An arginine projects from a strand of the target, a DUF4440 domain-containing protein, into a site it shares with hydrophobic side chains and exposed loop backbone. The binder is a nanobody, and each chain is numbered sequentially, not by an antibody scheme. All structures and effects described here come from computation rather than experiment.

Target sequence: MRIDDPAVIAEARAVFDRYEAALMANRTEELDAIFWADPRTVRFGITEILYGHDAIRAFRAGVKSYAQRVQKRVQITAFGPDVVATHLEYERVGTGLIGRETKIMARIPGEGWRVVSAHVSLLAGVDPGRQERPAGGKP

Starting nanobody, the first parent sequence: QLQLVESGGGLVQAGGSMRLSCAASGSVGSGYYGWHRQAPGKQRELVAAIFGGYTNYDDSVKGRFTISRDNTKNTVYLQMNSLKVEDTAVYYCARFSASDVVGEDYWGQGTQVTVSS

The two are predicted to dock like this:
Amino acid sequence: MRIDDPAVIAEARAVFDRYEAALMANRTEELDAIFWADPRTVRFGITEILYGHDAIRAFRAGVKSYAQRVQKRVQITAFGPDVVATHLEYERVGTGLIGRETKIMARIPGEGWRVVSAHVSLLAGVDPGRQERPAGGKP
Amino acid sequence: QLQLVESGGGLVQAGGSMRLSCAASGSVGSGYYGWHRQAPGKQRELVAAIFGGYTNYDDSVKGRFTISRDNTKNTVYLQMNSLKVEDTAVYYCARFSASDVVGEDYWGQGTQVTVSS
């Protein structure tokens, strides 16, 4: 299995950037098209559990806009020619909250790259400034 | 209809301490809460934020201010120690939606903190 084939990374980056632009602009039809049109597609949002593309589409149809965010770190890892994991650390504008988003993308036969799984969470743990200097130690 | 009421402000000498309270009409445990301040002639700025166990602070107050919450009283606190004259401002409690979807943000009326030299 080839890891991080540059051509695969470039293709995945393009889809990743297209998703972010569509999200920030609430281009709902583009968001729906980027997600895999299949009942096995999953989106775990910060406050949503969405099994299947139909549920994701229904959820997005009710959204007027998404909270604006600044990307702090993006990691894209390719596992062979057809599977990519993306990891995004972001800051929600005006709040100081750190969010984390994982997407799994697959090259779907006859369709191209699609998001098959997404998971978003806000950081709700200990003070990040103390995680590297803990009183009780860190593993 | 969430309501936020700040209290605890007033006059304090530099080097002193003060605790602000923000009473919420609903549960504070699941929401994102922040303290913001606005000094005369300046823009409102984030001071501290709390969500779950996560806290974040503006660099100017790190080590001096502590944000906390008490879910049994539906109250968010800002403990301010080693106060400086530049901490003088109107302090606002705010609640922001934790969802990815833009929702209503709620702001209190503000409480004046004045630090004298």
């Amino acid at each position: 299995m080839r890891i991080d084939d540059p051509a695969v990374i470039a293709e995945a980056r393009a889809v990743f950037d297209r998703y972010e632009a569509a999200l920030m602009a609430n281009r709902t039809e583009e968001l729906d098209a980027i997600f895999w049109a299949d009942p096995r597609t999953v989106r775990f949002g910060i406050t949503e559990i969405l099994y299947g593309h139909d549920a994701i589409r229904a959820f997005r149809a009710g959204v007027k806009s998404y909270a604006q965010r600044v990307q702090k770190r993006v990691q894209i890892t390719a596992f062979g020619p057809d599977v990519v994991a993306t990891h995004l650390e972001y800051e929600r504008v005006g709040t100081g909250l750190i969010g984390r988003e994982t997407k799994i993308m697959a090259r779907i036969p006859g369709e191209g790259w699609r998001v098959v799984s997404a998971h978003v969470s806000l950081l709700a743990g200990v003070d990040p400034g103390r995680q590297e200097r803990p009183a009780g130690g860190k593993p | 209809q969430l309501q936020l009421v700040e209290s605890g402000g007033g006059l304090v000498q530099a080097g002193g301490s003060m605790r602000l309270s923000c009473a919420a009409s609903g549960s504070v445990g699941s929401g994102y809460y922040g303290w913001h301040r606005q000094a005369p002639g300046k823009q409102r700025e984030l001071v501290a934020a709390i969500f779950g166990g996560y806290t974040n602070y503006d660099d100017s107050v790190k080590g001096r201010f502590t944000i906390s919450r008490d879910n049994t009283k539906n109250t968010v606190y800002l403990q301010m120690n080693s106060l400086k004259v530049e901490d003088t401002a109107v302090y606002y409690c705010a609640r922001f939606s934790a969802s990815d979807v833009v929702g209503e943000d709620y702001w209190g009326q503000g409480t004046q903190v004045t630090v004298s030299s």

## Val102Asp

In the binder's CDR3, Val102 lies against target Ser65, Tyr66 and Ala67. What does Val102Asp do?

Predicted affinity is much higher, and this mutant becomes the parent sequence. The pose shifts, and aspartate keeps the backbone pairing with target Ser65 while adding hydrogen bonds to the backbone of Lys64 and Ser65. A short carboxylate probably suits this loop's exposed amides.

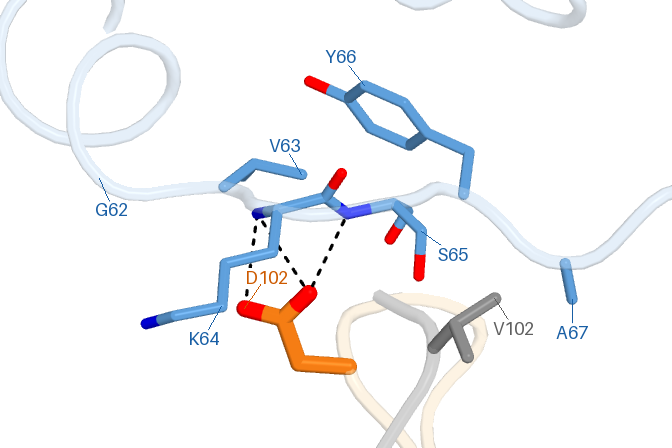
Val102Asp beside target Lys64 to Ala67, with the old side chain gray, the new one orange and target residues blue. The close-ups each come from a single predicted structure, whose polar contacts are dashed; the discussion ignores those that don't recur across predictions.

## Tyr32Leu, Ala98Leu, Asp102Val

Binder Tyr32 contacts target Leu97 and Leu122, Ala98 grazes the site, and Asp102 holds the target's Lys64–Ser65 backbone. How do Tyr32Leu, Ala98Leu and Asp102Val fare together?

They are predicted to be deleterious. Leu32 meets target Thr95 and Leu97, but Val102 gives up aspartate's side-chain hydrogen bonds, a likely cost.

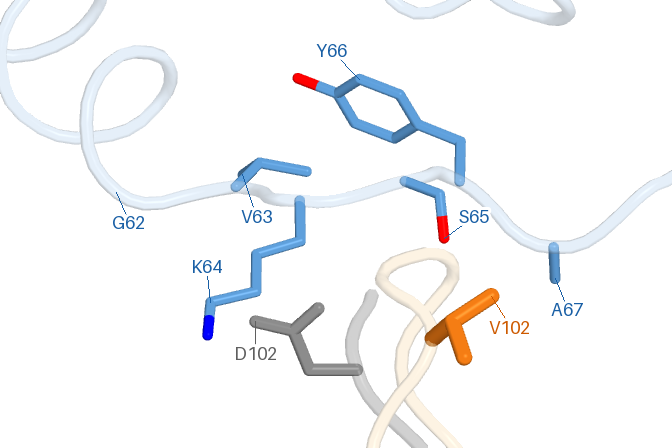
Asp102Val beside target Lys64, Ser65 and Tyr66.

## Gly53Thr, Ser99Gln, Asp102Gln

Binder Gly53 pairs with the backbone of target Gly125 and Val126, Ser99 bonds to target Arg92, and Asp102 to target Lys64 and Ser65. What follows from Gly53Thr, Ser99Gln and Asp102Gln?

Predicted affinity is lower. Thr53 bonds to target Ala124 and Val126, but Gln102 lacks aspartate's extra bonds, and binder Asp100 trades target Arg92 and Tyr90 for Arg43. Either loss could matter.

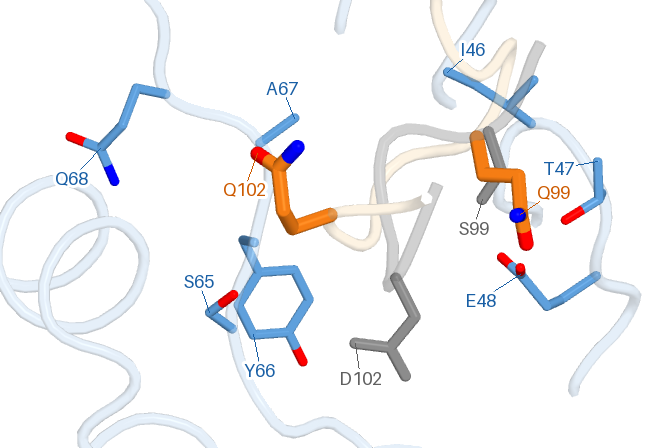
Asp102Gln and Ser99Gln near target Thr47, Ser65 and Ala67.

## Ala98Leu, Asp102Val

Binder Ala98 only brushes target Ile46, Arg92 and Leu122, while Asp102 grips the target's Lys64–Ser65 backbone. What if Ala98Leu and Asp102Val are made with Tyr32 intact?

This pair is predicted to be deleterious. Leu98 reaches target Leu122 in a shifted pose, apparently too little to offset aspartate's lost bonds.

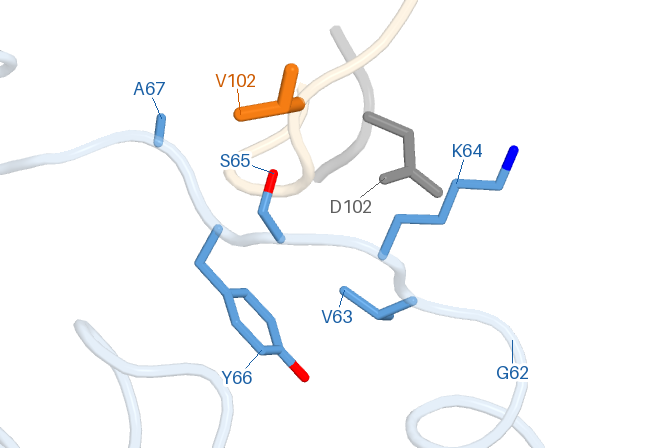
Asp102Val alongside target Ser65, Tyr66 and Ala67.

## Gly103Val

Binder Gly103 has no lasting contact with the target. Does Gly103Val make a difference?

It is predicted to be neutral and is not kept. Valine touches target Ala67, seemingly too small a contact to matter here.

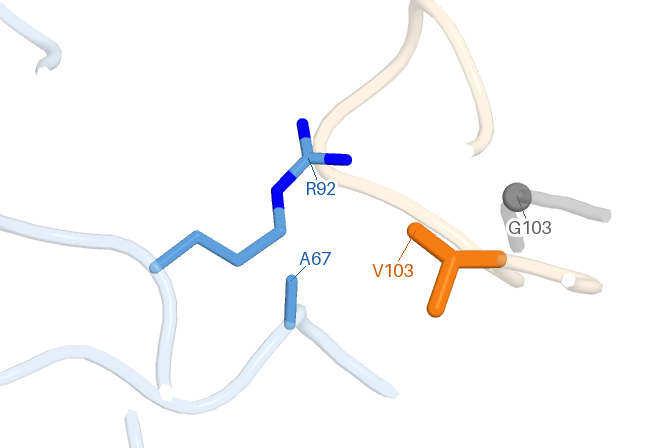
Gly103Val with target Ala67 and Arg92.

## Phe51Leu, Val101Ile, Asp102Glu

Binder Phe51 rests on target Leu97 and Leu123, Val101 on target Phe59, Val63 and Tyr66, and Asp102 on target Lys64. What comes of Phe51Leu, Val101Ile and Asp102Glu?

Conservative as they are, predicted affinity is lower. The pose moves, Ile101 loses target Tyr66, and Glu102 makes no side-chain bonds to the loop. Length may therefore matter as well as charge, though no mutation is isolated.

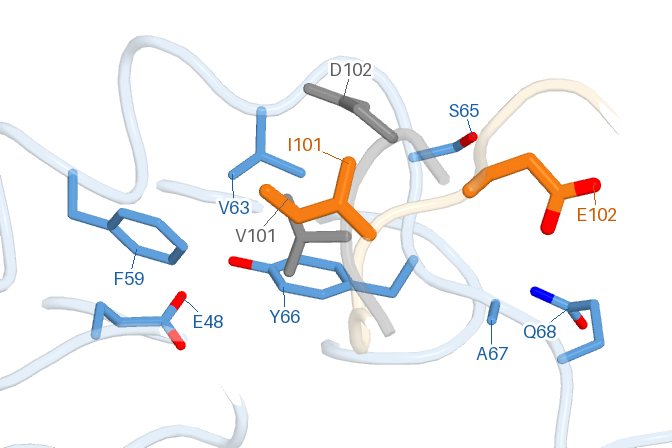
Val101Ile and Asp102Glu near target Phe59, Val63 and Ser65.

## Ala49Tyr, Phe96Glu

Binder Ala49 skims target Thr95 and Gly96, and Phe96 covers target Thr95 and Leu97. What happens with Ala49Tyr and Phe96Glu?

Predicted affinity is far lower, and the complex cannot be modelled reliably. Tyrosine might crowd the interface, or glutamate might place a charge against a hydrophobic surface.

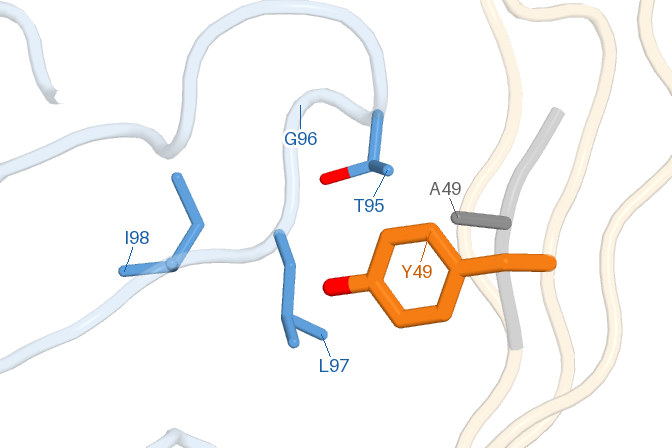
Ala49Tyr near target Thr95 to Ile98.

## Tyr32Leu, Asn56Arg, Asp102Gly

Binder Tyr32 touches target Leu97 and Leu122, while Asn56 and Asp102 bond to target backbone at Gly96 and Lys64–Ser65, respectively. How does a mutant with Tyr32Leu, Asn56Arg and Asp102Gly compare?

Its predicted affinity is lower. In a shifted pose, Arg56 forms a salt bridge with target Glu91, but Gly102 lets go of the loop, which probably outweighs that gain.

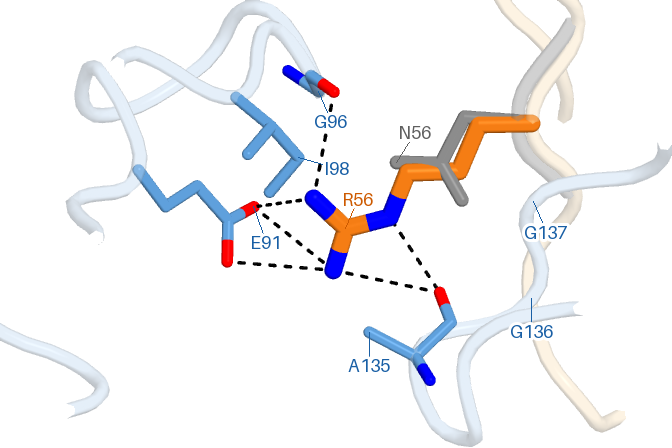
Asn56Arg near target Glu91, Gly96 and Ala135, with the old binder overlaid on the new pose.

## Asn56Met, Asp100Leu

Binder Asn56 bonds to target Gly96, and Asp100 makes a salt bridge with target Arg92 and a hydrogen bond with Tyr90. What is the effect of Asn56Met and Asp100Leu?

They are predicted to be strongly deleterious, leaving no trustworthy pose. Nonpolar side chains cannot replace these bonds, and losing the arginine's partner is a plausible cause.

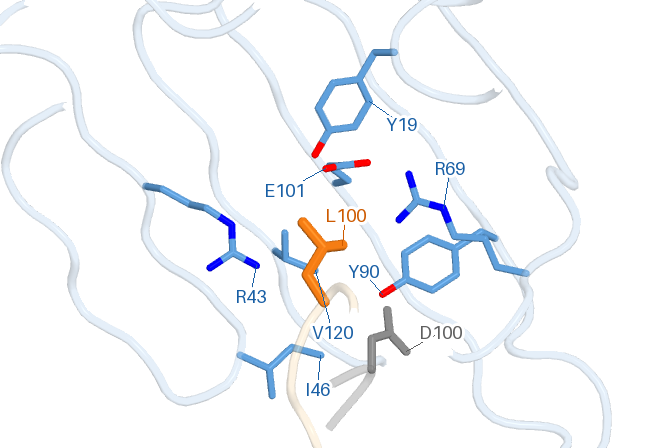
Asp100Leu among target Arg43, Ile46 and Tyr90.

## Gly29Ser, Ser99Gly

Binder Gly29 scarcely reaches target Asp127, and Ser99 uses its backbone to bond to target Arg92. Where do Gly29Ser and Ser99Gly lead?

Predicted affinity is lower. Ser29 has no steady partner and Gly99 keeps the backbone bond, so these contacts do not explain the result.

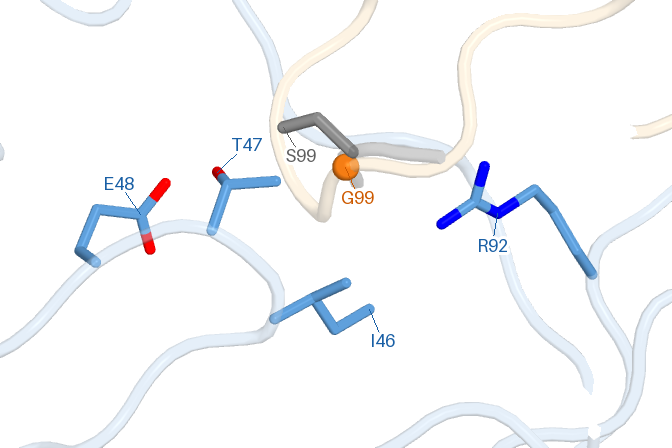
Ser99Gly near target Thr47 and Arg92.

## Asn56Arg

In CDR2, binder Asn56 bonds to the backbone of target Gly96. What does Asn56Arg do alone?

Predicted affinity is about the same, so the parent sequence stays. Arginine keeps that bond and adds a salt bridge with target Glu91, perhaps offset by the like charge of target Lys72 nearby.

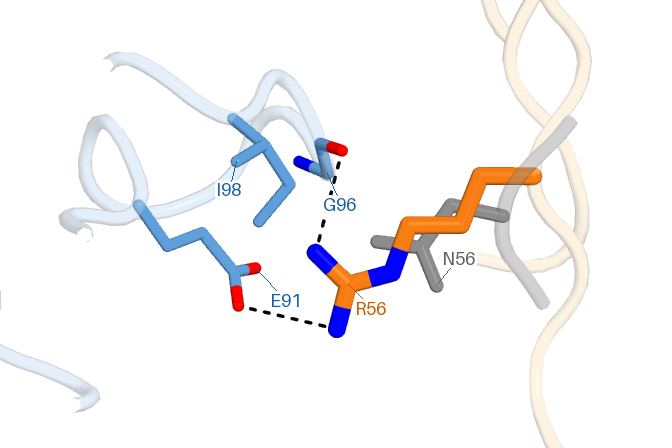
Asn56Arg with target Glu91, Gly96 and Ile98.

## Gly29Ser, Tyr32Ile

In CDR1, binder Gly29 grazes target Asp127, and Tyr32 leans on target Leu97 and Leu122. How do Gly29Ser and Tyr32Ile fare?

They are predicted to be beneficial, and both enter the parent sequence. Ile32 retains target Leu97, while Ser29 makes no lasting contact. The pose shifts, and binder framework residue His36 gains a bond to the backbone of target Thr95. The smaller isoleucine may allow better seating, although it is not tested alone.

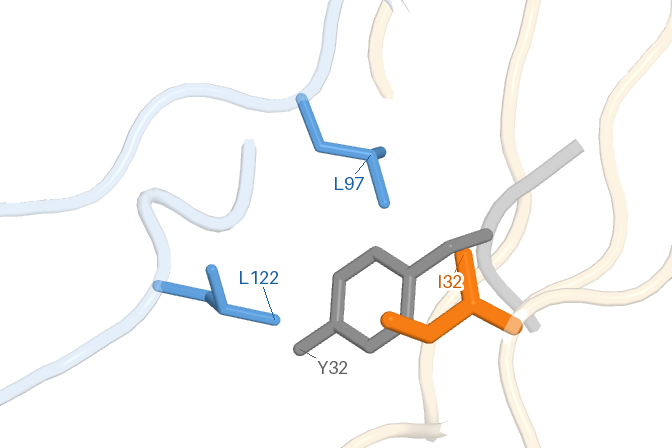
Tyr32Ile beside target Leu97 and Leu122.

## Tyr54Ser, Asn56Arg, Gly103Val

Binder Tyr54 now lies along target Ala124 to Val126, Asn56 just brushes target Gly125, and Gly103 has no steady partner. What do Tyr54Ser, Asn56Arg and Gly103Val do together?

Predicted affinity is higher, and all three are carried forward. Ser54 touches target Ala124, Arg56 bonds to target Gly96, and Val103 meets target Ala67. The latter two mutations were individually neutral earlier, so the gain could reflect serine, the combination or the changed parent sequence.

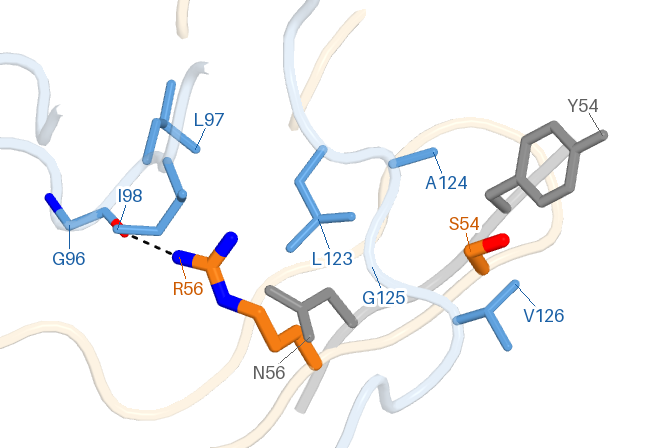
Tyr54Ser and Asn56Arg near target Gly96, Ala124 and Gly125.

## Phe96Asn, Ser99Gln, Asp102Leu

Binder Phe96 sits on target Thr95 and Leu97, Ser99 bonds to target Arg92, and Asp102 to target Lys64 and Ser65. What results from Phe96Asn, Ser99Gln and Asp102Leu?

The set is predicted to be strongly deleterious, with no dependable pose. Removing aromatic packing and loop hydrogen bonds at once probably costs too much.

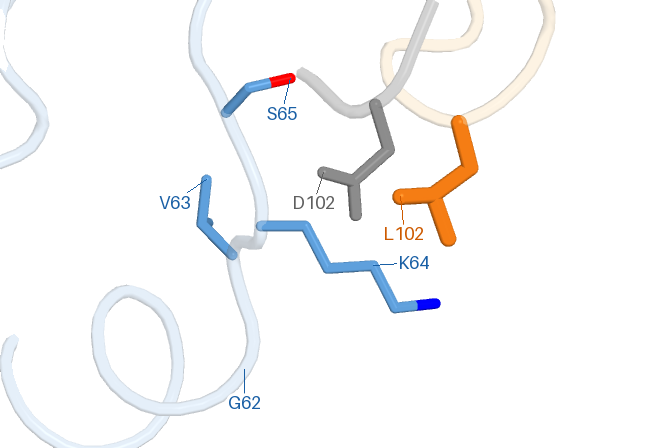
Asp102Leu near target Lys64 and Ser65, with the mutant overlaid on the earlier pose.

## Ser54Asp, Asp100Asn, Val101Tyr

Binder Ser54 touches target Ala124, Asp100 pairs with target Arg92, and Val101 nestles against target Phe59, Val63 and Tyr66. What about Ser54Asp, Asp100Asn and Val101Tyr?

Predicted affinity is much lower, and the binder's placement is uncertain. Asparagine cannot form the salt bridge and tyrosine may be too bulky, but the three effects cannot be separated.

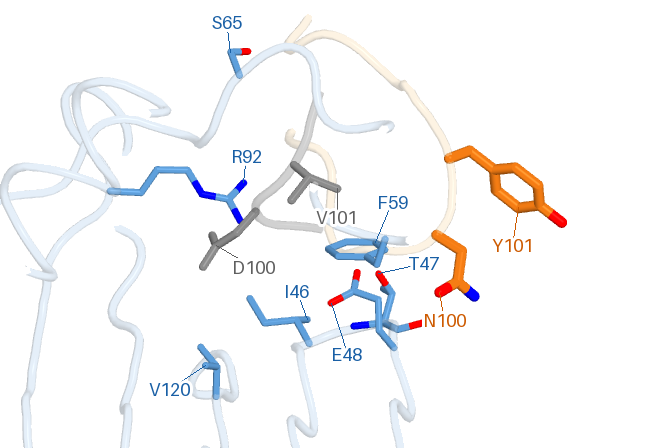
Asp100Asn and Val101Tyr near target Ile46, Phe59 and Arg92, with the mutant overlaid on the earlier pose.

## Arg56Leu, Phe96Glu, Asp100Phe

Binder Arg56 bonds to target Gly96, Phe96 covers target Thr95 and Leu97, and Asp100 engages target Tyr90 and Arg92. How do Arg56Leu, Phe96Glu and Asp100Phe fare?

Predicted affinity is far lower, and no reliable pose emerges. The mutant likely mismatches the site, offering nonpolar groups to polar partners and a charge to leucine.

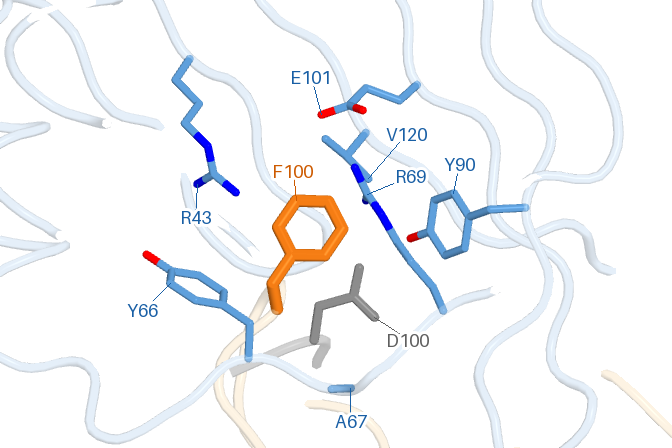
Asp100Phe among target Arg43, Ala67 and Tyr90.

## The resulting design

The best design carries Gly29Ser, Tyr32Ile, Tyr54Ser, Asn56Arg, Val102Asp and Gly103Val. Its interface is modelled with confidence, and its predicted affinity is much higher than the starting nanobody's.

Final sequence: QLQLVESGGGLVQAGGSMRLSCAASGSVSSGIYGWHRQAPGKQRELVAAIFGGSTRYDDSVKGRFTISRDNTKNTVYLQMNSLKVEDTAVYYCARFSASDVDVEDYWGQGTQVTVSS

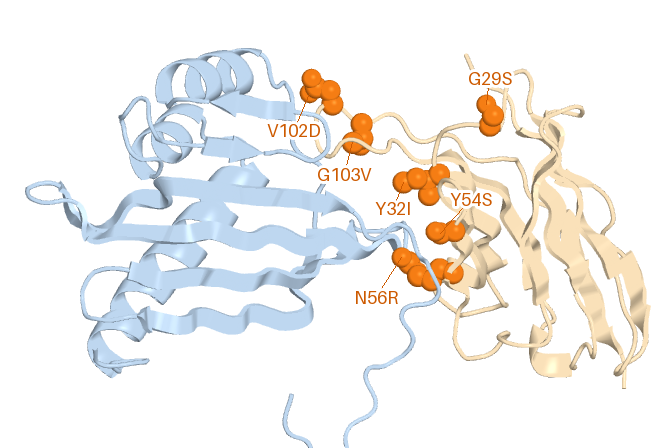
The final complex, with the target pale blue, the binder pale orange and side chains that differ from the start as orange spheres.

The predictions favor an interface carried by the binder's CDR3. The clearest preference is Asp102, a short carboxylate for the target's Lys64–Ser65 backbone. On the weaker evidence of combined mutations, they also favor acidic Asp100 for target Arg92 and Tyr90, compact hydrophobic Val101 for target Phe59, Val63 and Tyr66, and aromatic Phe96 for target Thr95 and Leu97. Around this core, they favor a binder with Ile32 against target Leu97, a small Ser54, and Arg56 reaching target Gly96.

They argue against replacing binder Asp102, even with glutamate, removing the charge at 100, making 96 polar, or adding bulk at 49 or 101, though each of these comes alongside other mutations.